# Side-chain substitutions in a nanobody against a clostridial carrier domain

A small, acidic, helical protein poses an awkward chemical problem for a binder. At this site, hydrophobic side chains lie among lysines, carboxylates and loop backbone, so covering the nonpolar surface risks stripping water from polar groups that then need new partners.

The target is a carrier domain-containing protein from Clostridia, and the sequence here may represent just one domain of it.

Target sequence: MEFKEFLAELADLLEVDAEDLNDDYELDSENFDSVAVVSTIALIDEYFDVTVNGKSLSQAKTVGEVMDLIKKAKED

Starting nanobody (VHH): QVQLVESGGGLVQPGGRLRLSCAASGFTDSILEMQWYRQSPGTERELVAAIIIDIGDTDYGDSVKGRFTISRDNAKTTVYLEMNSLKPEDTATYYCSADTYRDDYWGRGTQVTVSS

This is the structural model for those sequences.
């Protein structure tokens, strides 16, 4: 599964260009609302075949923290 | 200066083994994914293997599954390609690539030739 495709879809969910993302890109209730969180859970399952906890994901403050949650789920 | 430097290519007999290395240096952004591609004259460049650096997920081209393994050494920002059961059709220039959030980077390539 292409990681760049995952990032492009994540950028679409956040309504930004993928090339503007970085590990410190801030997530808040405007760009990462409950709909975006649910969509991101589904996207993570599609690309990485893991389920990330929705409460944990909703609390992520940056794109880098989303990546950390995926990594942690893969280690389980 | 961002650099990707491949090494480990050479001439090997069918059924043989090689290990390629790609050393990344000078990056100021996080490297998200690294890949090995290969290309023979007159063909399109094809994906051989990929690894998502922090997550560890790997992917392989269909023609190399079960024979090639991609891995990395986090301490040195180096990725490896272990090539086993090599066949004449594996003959190609092998390129390392790295993706950051903004840009894709490519090495100069290393030649692998599988012949009797």
């Amino acid at each position: 599964m292409e990681f760049k495709e995952f990032l492009a879809e994540l950028a679409d969910l956040l309504e930004v260009d993928a090339e503007d993302l970085n590990d410190d890109y801030e997530l808040d209730s405007e760009n990462f609302d409950s709909v975006a969180v649910v969509s991101t859970i589904a996207l993570i399952d599609e690309y990485f075949d893991v389920t990330v906890n929705g409460k944990s994901l909703s609390q992520a403050k940056t794109v880098g923290e989303v990546m950390d949650l995926i990594k942690k789920a893969k280690e389980d | 200066q961002v650099q990707l430097v491949e090494s480990g290519g050479g001439l090997v007999q069918p059924g043989g083994r090689l290990r390629l290395s790609c050393a990344a240096s000078g990056f100021t952004d996080s490297i998200l994914e690294m890949q090995w591609y290969r290309q023979s004259p007159g063909t399109e460049r094809e994906l051989v293997a990929a690894i998502i650096i922090d997550i560890g997920d790997t992917d392989y081209g269909d023609s190399v599954k079960g024979r090639f393994t991609i891995s990395r050494d986090n301490a040195k920002t180096t990725v490896y390609l272990e090539m086993n059961s090599l066949k004449p059709e594996d003959t190609a220039t092998y390129y390392c690539s790295a993706d950051t959030y903004r840009d894709d980077y490519w090495g100069r390539g290393t030649q692998v030739t599988v012949s009797s």

Every structure here is a prediction, and every verdict on binding is computed from those structures rather than measured. Residues are numbered sequentially along each chain, not by an antibody scheme.

In the starting model, all three of the nanobody's binding loops (CDRs) reach the target. Leu32 of CDR1 and Ile52 of CDR2 meet target Phe3, while Tyr101 of CDR3 lies along the target loop from Leu21 to Asp23. Binder Asp57 and Asp104 form salt bridges with target Lys74 and Lys4, respectively. Each step applies substitutions chosen by a script to the best design so far, called the template, and is judged against it.

## Step 1: Leu32Val and Tyr101Phe

With Leu32Val in CDR1 and Tyr101Phe in CDR3, predicted affinity is much lower. In the template, Leu32 rests on target Phe3, and Tyr101 lies against target Leu7, Leu21 and Asn22 while hydrogen bonding to Asp23. Valine has a shorter reach and phenylalanine lacks the hydroxyl, but the variant cannot be placed reliably, so its contacts are unknown. Neither substitution is kept.

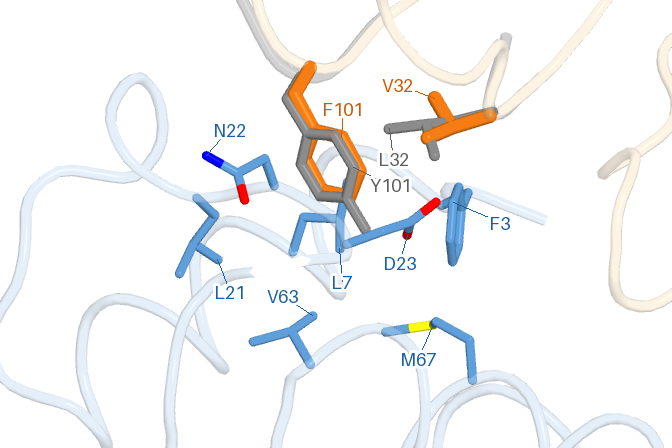
Leu32Val and Tyr101Phe, with old side chains in gray, new ones in orange, and target residues including Phe3, Leu7 and Asp23 in blue. Only one of the repeated predictions is pictured each time, with dashes for its possible hydrogen bonds; some don't hold up in repeat predictions, and the text doesn't count them.

## Step 2: Tyr101Phe

Tyr101Phe alone gives a poorer predicted binder and is dropped. Its pose is uncertain, though losing the hydrogen bond to target Asp23 is a plausible cost. The decline is smaller than in step 1, suggesting that Leu32Val adds harm there.

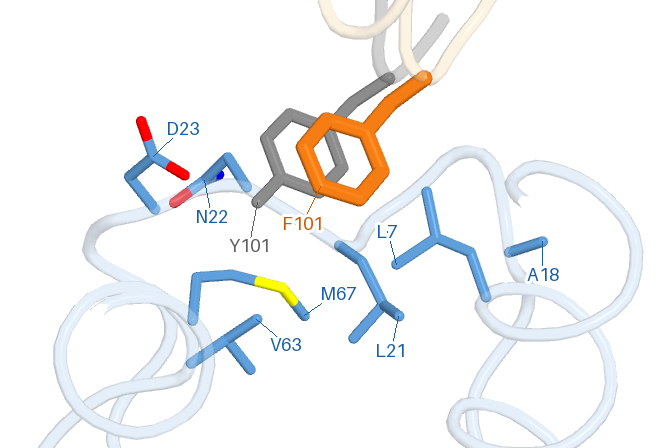
Tyr101Phe beside target Leu7, Leu21, Asn22 and Asp23.

## Step 3: Tyr101Leu

Tyr101Leu is expected to hurt, and the template stands. Leucine remains hydrophobic but offers neither a flat ring for target Leu7 and Leu21 nor a hydroxyl for Asp23. That explanation is an inference, since no dependable complex emerges.

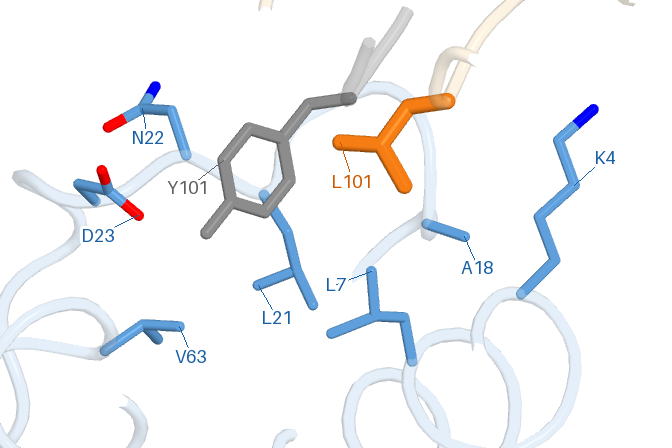
Tyr101Leu with target Leu7, Ala18, Leu21 and Asp23.

## Step 4: Leu32Glu and Arg102Met

Combining Leu32Glu with Arg102Met is predicted to be strongly deleterious, so both are discarded. Leu32 contacts target Phe3 in the template, whereas Arg102 of CDR3 only grazes target Glu19. Burying a carboxylate against a phenyl ring would be costly, but the substitutions are not separated and the variant has no trustworthy pose.

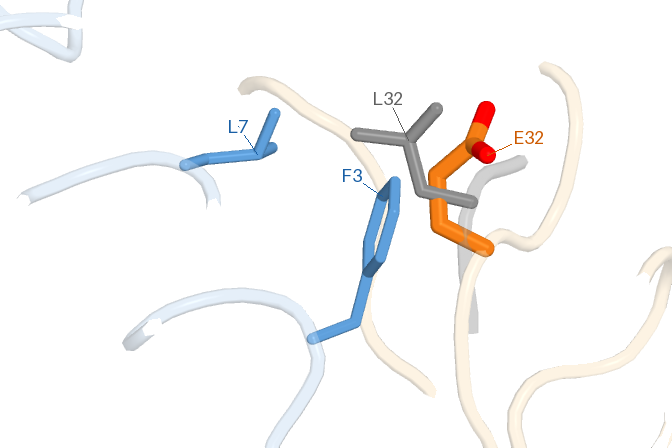
Leu32Glu near target Phe3 and Leu7.

## Step 5: Tyr101Ile

Tyr101Ile makes a far poorer predicted binder, and tyrosine stays. Like leucine, isoleucine gives up the ring and hydroxyl that face the target's Leu21 to Asp23 loop. Its branch next to the backbone may also constrain CDR3, although the model is too uncertain to show this.

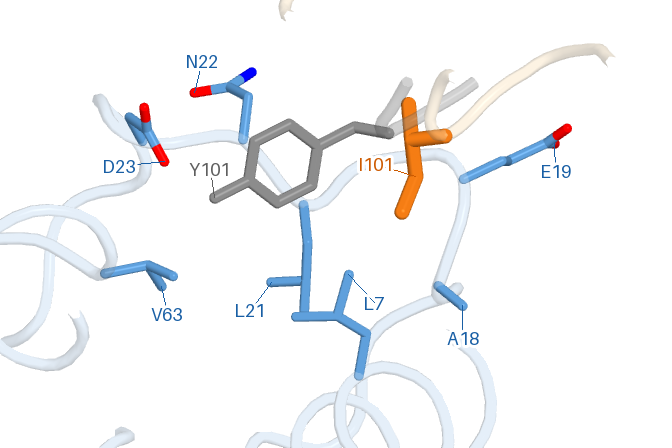
Tyr101Ile among target Leu7, Glu19, Leu21 and Asp23.

## Step 6: Leu32Met

Predicted affinity is lower with Leu32Met, which is not adopted. Methionine is nonpolar too, but longer and more flexible, so leucine's compact shape may suit target Phe3 better. No reliable placement is available to check that idea.

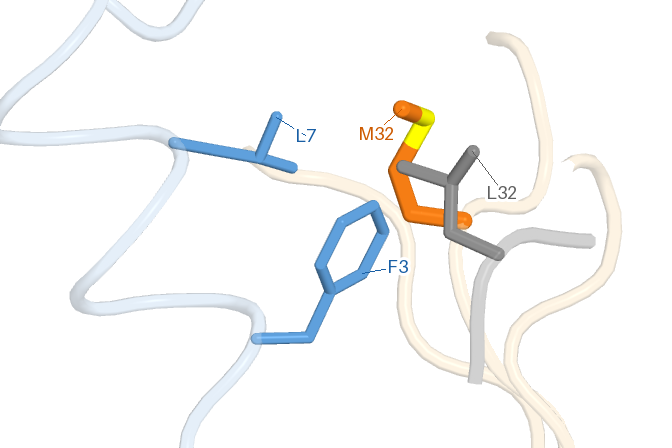
Leu32Met next to target Phe3 and Leu7.

## Step 7: Glu33Thr and Asp104Trp

With Glu33Thr in CDR1 and Asp104Trp in CDR3, the modelled interface deteriorates. Glu33 has only marginal contact with target Phe3, but Asp104 pairs with target Lys4 in a salt bridge that tryptophan cannot form. This loss could contribute, though an unresolved pose and a double substitution leave the cause open. The starting design remains the template.

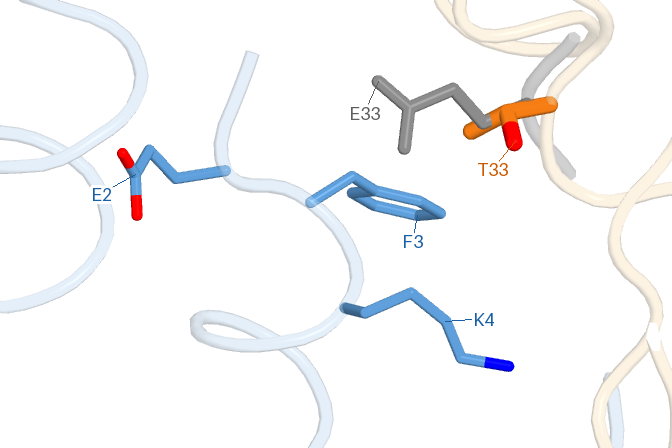
Glu33Thr alongside target Glu2, Phe3 and Lys4.

## Step 8: Asp54Asn and Asp57Ile

Asp54Asn and Asp57Ile, both in CDR2, give a better predicted binder, which becomes the template. Position 57 trades its salt bridge with target Lys74 for packing against Met1, Ile70, Lys71 and Lys74. Lysine carries a hydrocarbon stem beneath its charge, so it can be a reasonable neighbour for isoleucine. Position 54 stays peripheral, brushing target Asp23 instead of Lys71.

The rest of the interface shifts too. Binder Leu32 gains target Lys4 and Leu7, and Glu33 hydrogen bonds to the backbone of target Phe3. Binder Ser30 loses its bond to target Asp23, and Ile55 leaves target Phe48 and Ile70. Both the new packing and the removal of two negative charges near an acidic target may help, and neither substitution can take sole credit.

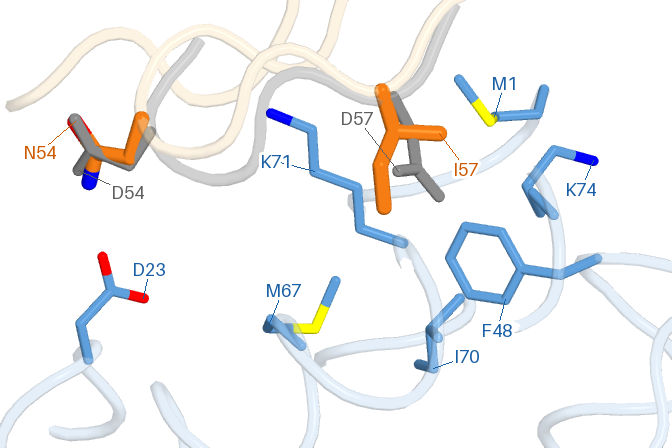
Asp54Asn and Asp57Ile, with the old binder laid onto the new pose, near target Met1, Asp23, Ile70, Lys71 and Lys74.

## Step 9: Asn54Trp and Gly56Asp

Predicted affinity is higher with Asn54Trp and Gly56Asp, and both CDR2 substitutions are carried forward. Where Asn54 skims target Asp23, Trp54 spreads across target Phe3, Leu7, Leu21, Asn22, Asp23 and Val63. Its broad indole ring thus covers much of the patch that Tyr101 occupies in the starting model.

Gly56 has no consistent partner, and Asp56 only just reaches target Lys71. Elsewhere, Tyr101 gains contact with target Leu7, while Ile55 picks up target Asp68 and loses its backbone hydrogen bond to Lys71. The contacts point toward tryptophan as the likelier contributor, but this step does not isolate it.

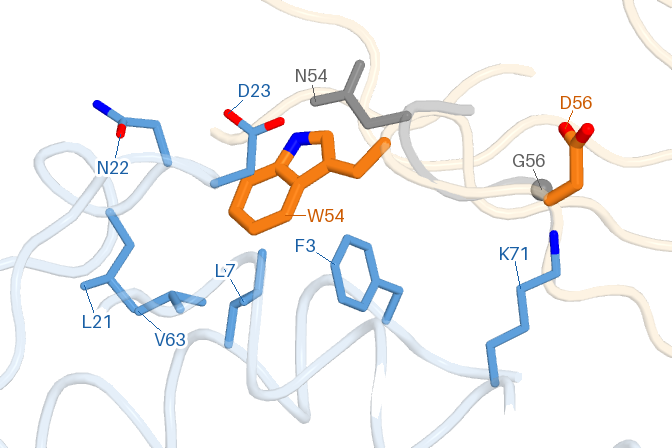
Asn54Trp and Gly56Asp with target Phe3, Leu7, Leu21, Val63 and Lys71.

## Step 10: Ile52Met and Asp99Glu

The modelled interface deteriorates sharply with Ile52Met in CDR2 and Asp99Glu in CDR3. Ile52 touches target Met1, Phe3 and Phe48, and methionine keeps only the first two. Either acid at position 99 makes scant contact with target Lys4.

Binder Glu33 loses its bond to the target backbone, and Ile55 moves from target Asp68 and Lys71 to Phe48. New contacts from Trp54 to target Met67 and from Asp56 to target Lys71 apparently fail to compensate. The pair may disturb how the loops sit, and it is rejected.

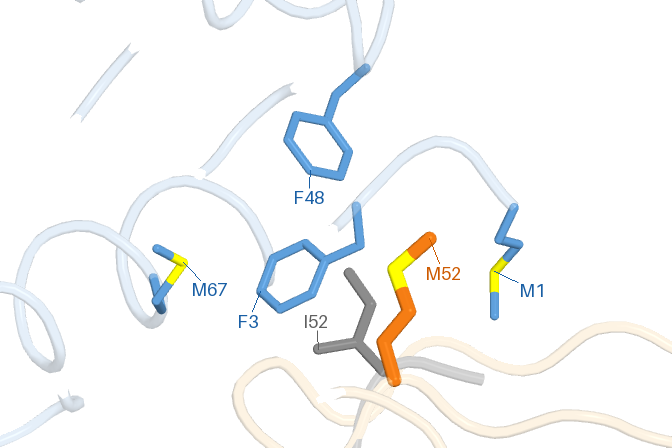
Ile52Met amid target Met1, Phe3, Phe48 and Met67.

## Step 11: Leu32Phe and Tyr101Phe

Leu32Phe with Tyr101Phe is expected to hurt considerably, leaving the template unchanged. Phe32 meets the same target residues as leucine: Phe3, Lys4 and Leu7. Tyr101 by now lies against target Leu7, Ala18 and Glu19 and hydrogen bonds to the backbone of Ala18 and Leu21. Phe101 loses those bonds, although it adds packing with target Lys4 and Ala8 and bonds to Lys4 through its own backbone.

Binder Asp56 gains a salt bridge to target Lys71, but Glu33 loses its bond to target Phe3, and Ile52 and Trp54 lose target Phe48 and Val63, respectively. New contacts need not repay the loss of well-placed hydrogen bonds, though extra bulk at position 32 could also be responsible.

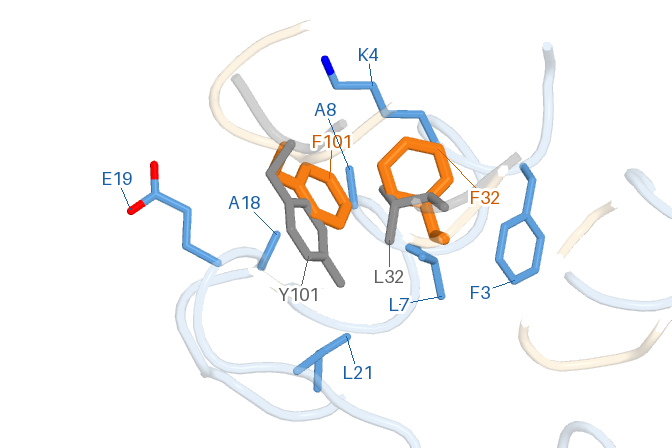
Leu32Phe and Tyr101Phe facing target Phe3, Lys4, Leu7, Ala18 and Leu21.

## Step 12: Ile55Asn

Ile55Asn in CDR2 is predicted to be beneficial and joins the template. Isoleucine leans on target Met67, Asp68 and Lys71. Asparagine stays against Met67 and hydrogen bonds to that residue's backbone, while its own backbone bonds to Lys71. Binder Trp54 also gains contact with target Met67. A small amide seems to suit this helix by adding directional bonds while letting the neighbouring tryptophan settle.

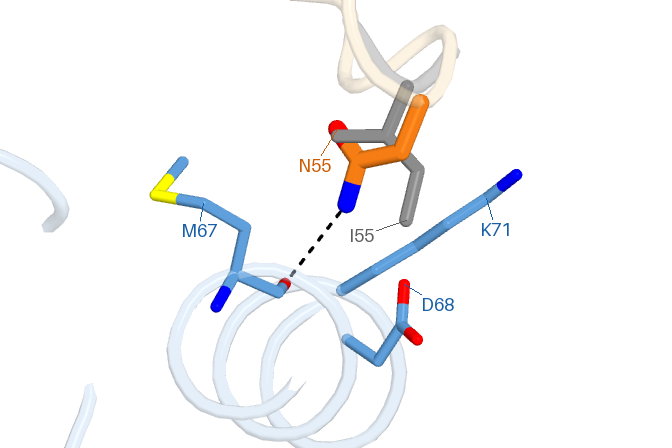
Ile55Asn against target Met67, Asp68 and Lys71.

## Step 13: Asn55Lys

Asn55Lys lowers predicted affinity, so asparagine is retained. Lysine forms salt bridges with target Asp23 and Asp68, touches Gly64 and preserves the backbone bond to Lys71. However, the hydrogen bond to target Met67 disappears, as does Trp54's contact with that residue, and binder Ile57 shifts from target Ile70 to Met67. Salt bridges must repay the cost of desolvating charges and ordering a long side chain, and here they seem worth less than the fit they replace.

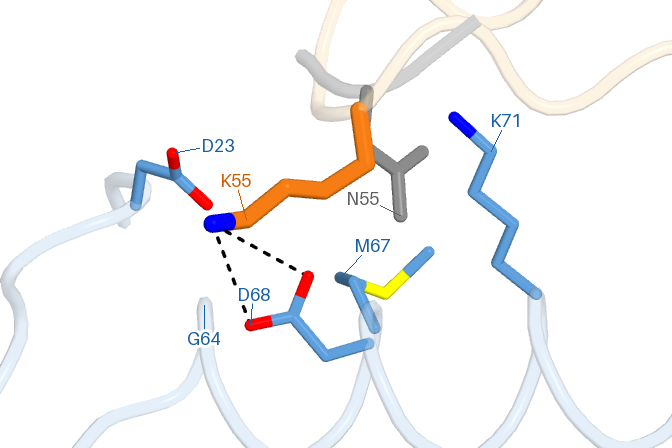
Asn55Lys with target Asp23, Gly64, Met67, Asp68 and Lys71.

## Step 14: Ile52Met

On its own, Ile52Met yields a much poorer predicted binder and is set aside. Both side chains contact target Met1, Phe3 and Phe48, so the contacts do not explain the result. Isoleucine's more rigid, branched shape may matter. The outcome also suggests that Ile52Met could account for step 10 without any harm from Asp99Glu.

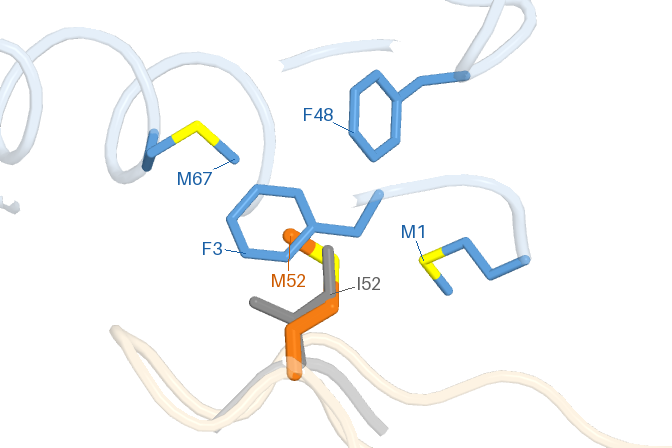
Ile52Met beside target Met1, Phe3, Phe48 and Met67.

## Step 15: Asp59Phe

Asp59Phe in CDR2 is predicted to be roughly neutral, and the template keeps aspartate. Asp59 contacts target Met1, whereas phenylalanine contacts target Phe48. Binder Ile57 also gains Phe48, but both it and Ile52 lose target Met1. One set of nonpolar contacts appears to be exchanged for another of similar value.

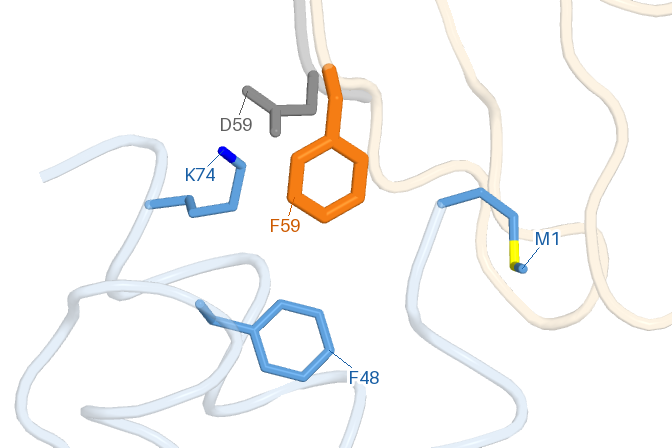
Asp59Phe near target Met1, Phe48 and Lys74.

## Step 16: Trp54Leu and Tyr101Phe

Predicted affinity falls steeply with Trp54Leu and Tyr101Phe, and neither is kept. Of the wide target patch beneath tryptophan, leucine reaches only Asp23 and Met67, and binder Asn55 also loses its packing against Met67. Phe101 still meets target Leu7, Ala18 and Glu19 but lacks the hydrogen bonds to the Ala18 and Leu21 backbone. Both losses plausibly matter, in unknown proportions.

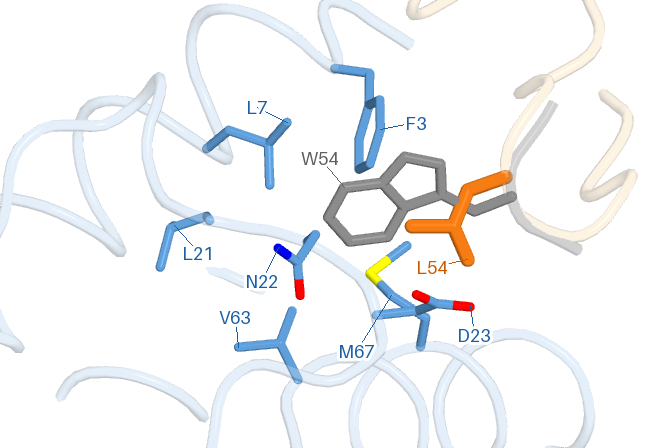
Trp54Leu with target Phe3, Leu7, Leu21, Asp23, Val63 and Met67.

## Step 17: Asn55Ile and Tyr101Leu

Together, Asn55Ile and Tyr101Leu are predicted to be highly deleterious, and the template holds. Ile55 returns to target Met67, Asp68 and Lys71 without asparagine's hydrogen bonds, undoing step 12. Leu101 keeps target Ala18 and Glu19 but loses Leu7 and the bonds to the target backbone. Earlier single substitutions disfavour each of these residues, so both probably contribute.

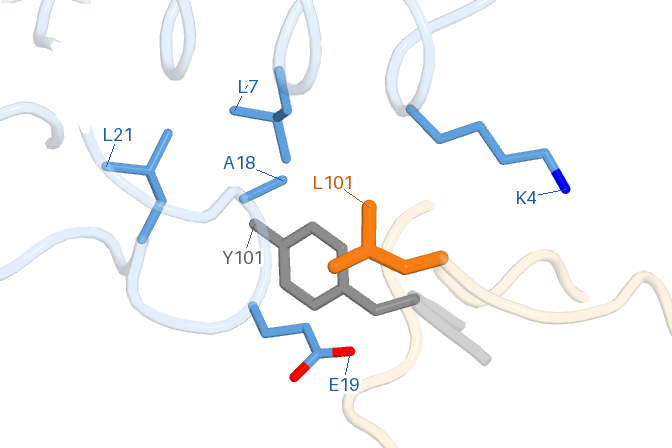
Tyr101Leu beside target Leu7, Ala18, Glu19 and Leu21.

## Step 18: Leu32Phe and Ile57Asp

Leu32Phe and Ile57Asp produce a far poorer predicted binder, which is not taken forward. In the template, Leu32 fits against target Phe3, Lys4 and Leu7, and Ile57 against target Met1, Ile70, Lys71 and Lys74. A larger ring might crowd the first patch and a carboxylate might forfeit packing at the second, but the variant's placement is too doubtful to tell.

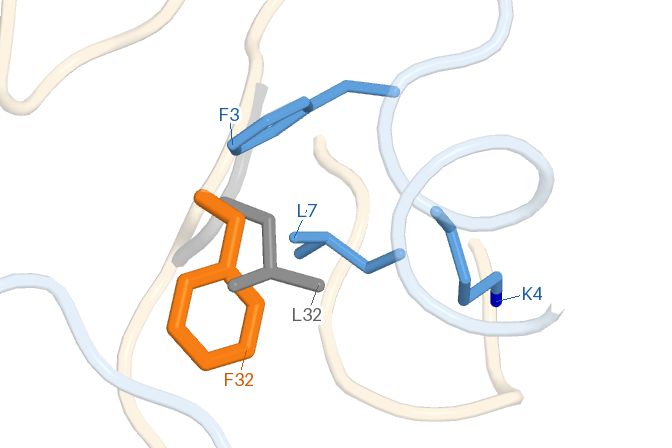
Leu32Phe, with the variant laid onto the earlier design's pose, near target Phe3, Lys4 and Leu7.

## The resulting design: Asp54Trp, Ile55Asn, Gly56Asp and Asp57Ile

The best design overall is the template established in step 12, which builds on steps 8 and 9. It differs from the start at four consecutive CDR2 positions, its predicted affinity is much higher, and its interface is modelled with confidence.

Final nanobody: QVQLVESGGGLVQPGGRLRLSCAASGFTDSILEMQWYRQSPGTERELVAAIIIWNDITDYGDSVKGRFTISRDNAKTTVYLEMNSLKPEDTATYYCSADTYRDDYWGRGTQVTVSS

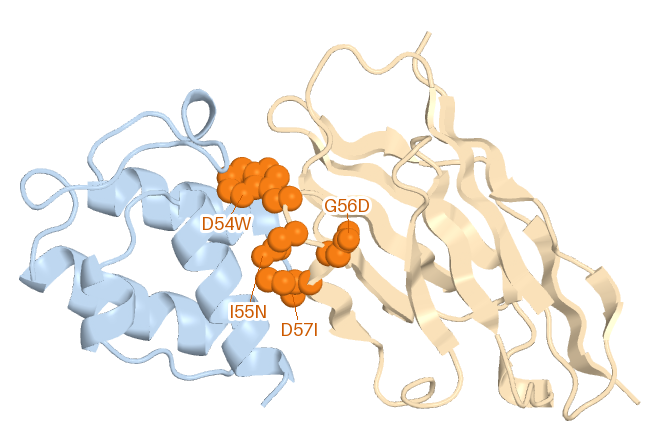
The whole final complex, with the target in pale blue, the binder in pale orange and the side chains that differ from the start as orange spheres.

## What this target wants from a binder

The predictions favor closely fitted nonpolar side chains around target Phe3. Tryptophan at binder position 54 spans the patch that includes target Leu7, Leu21, Val63 and Met67. Leucine at 32 and isoleucine at 52 also meet Phe3, and isoleucine at 57 lies among target Met1, Ile70, Lys71 and Lys74. The evidence for positions 54 and 57 comes only from paired substitutions.

Around this core, the models favor polar groups that bond to the target's backbone: tyrosine at 101 for Ala18 and Leu21, and asparagine at 55 for Met67. Binder Glu33 bonds to the backbone of target Phe3 and Asp104 pairs with target Lys4, though neither is tested alone. Position 59 accepts either aspartate or phenylalanine.

The predictions argue against removing the hydroxyl or ring at 101, putting flexible methionine at 32 or 52, and exchanging the amide at 55 for lysine's salt bridges. Variants that shrink Trp54 or restore Asp57 also fare badly, each alongside another substitution. On this surface, side-chain shape and hydrogen bonds to the backbone appear to be better guides to predicted affinity than added charge pairs.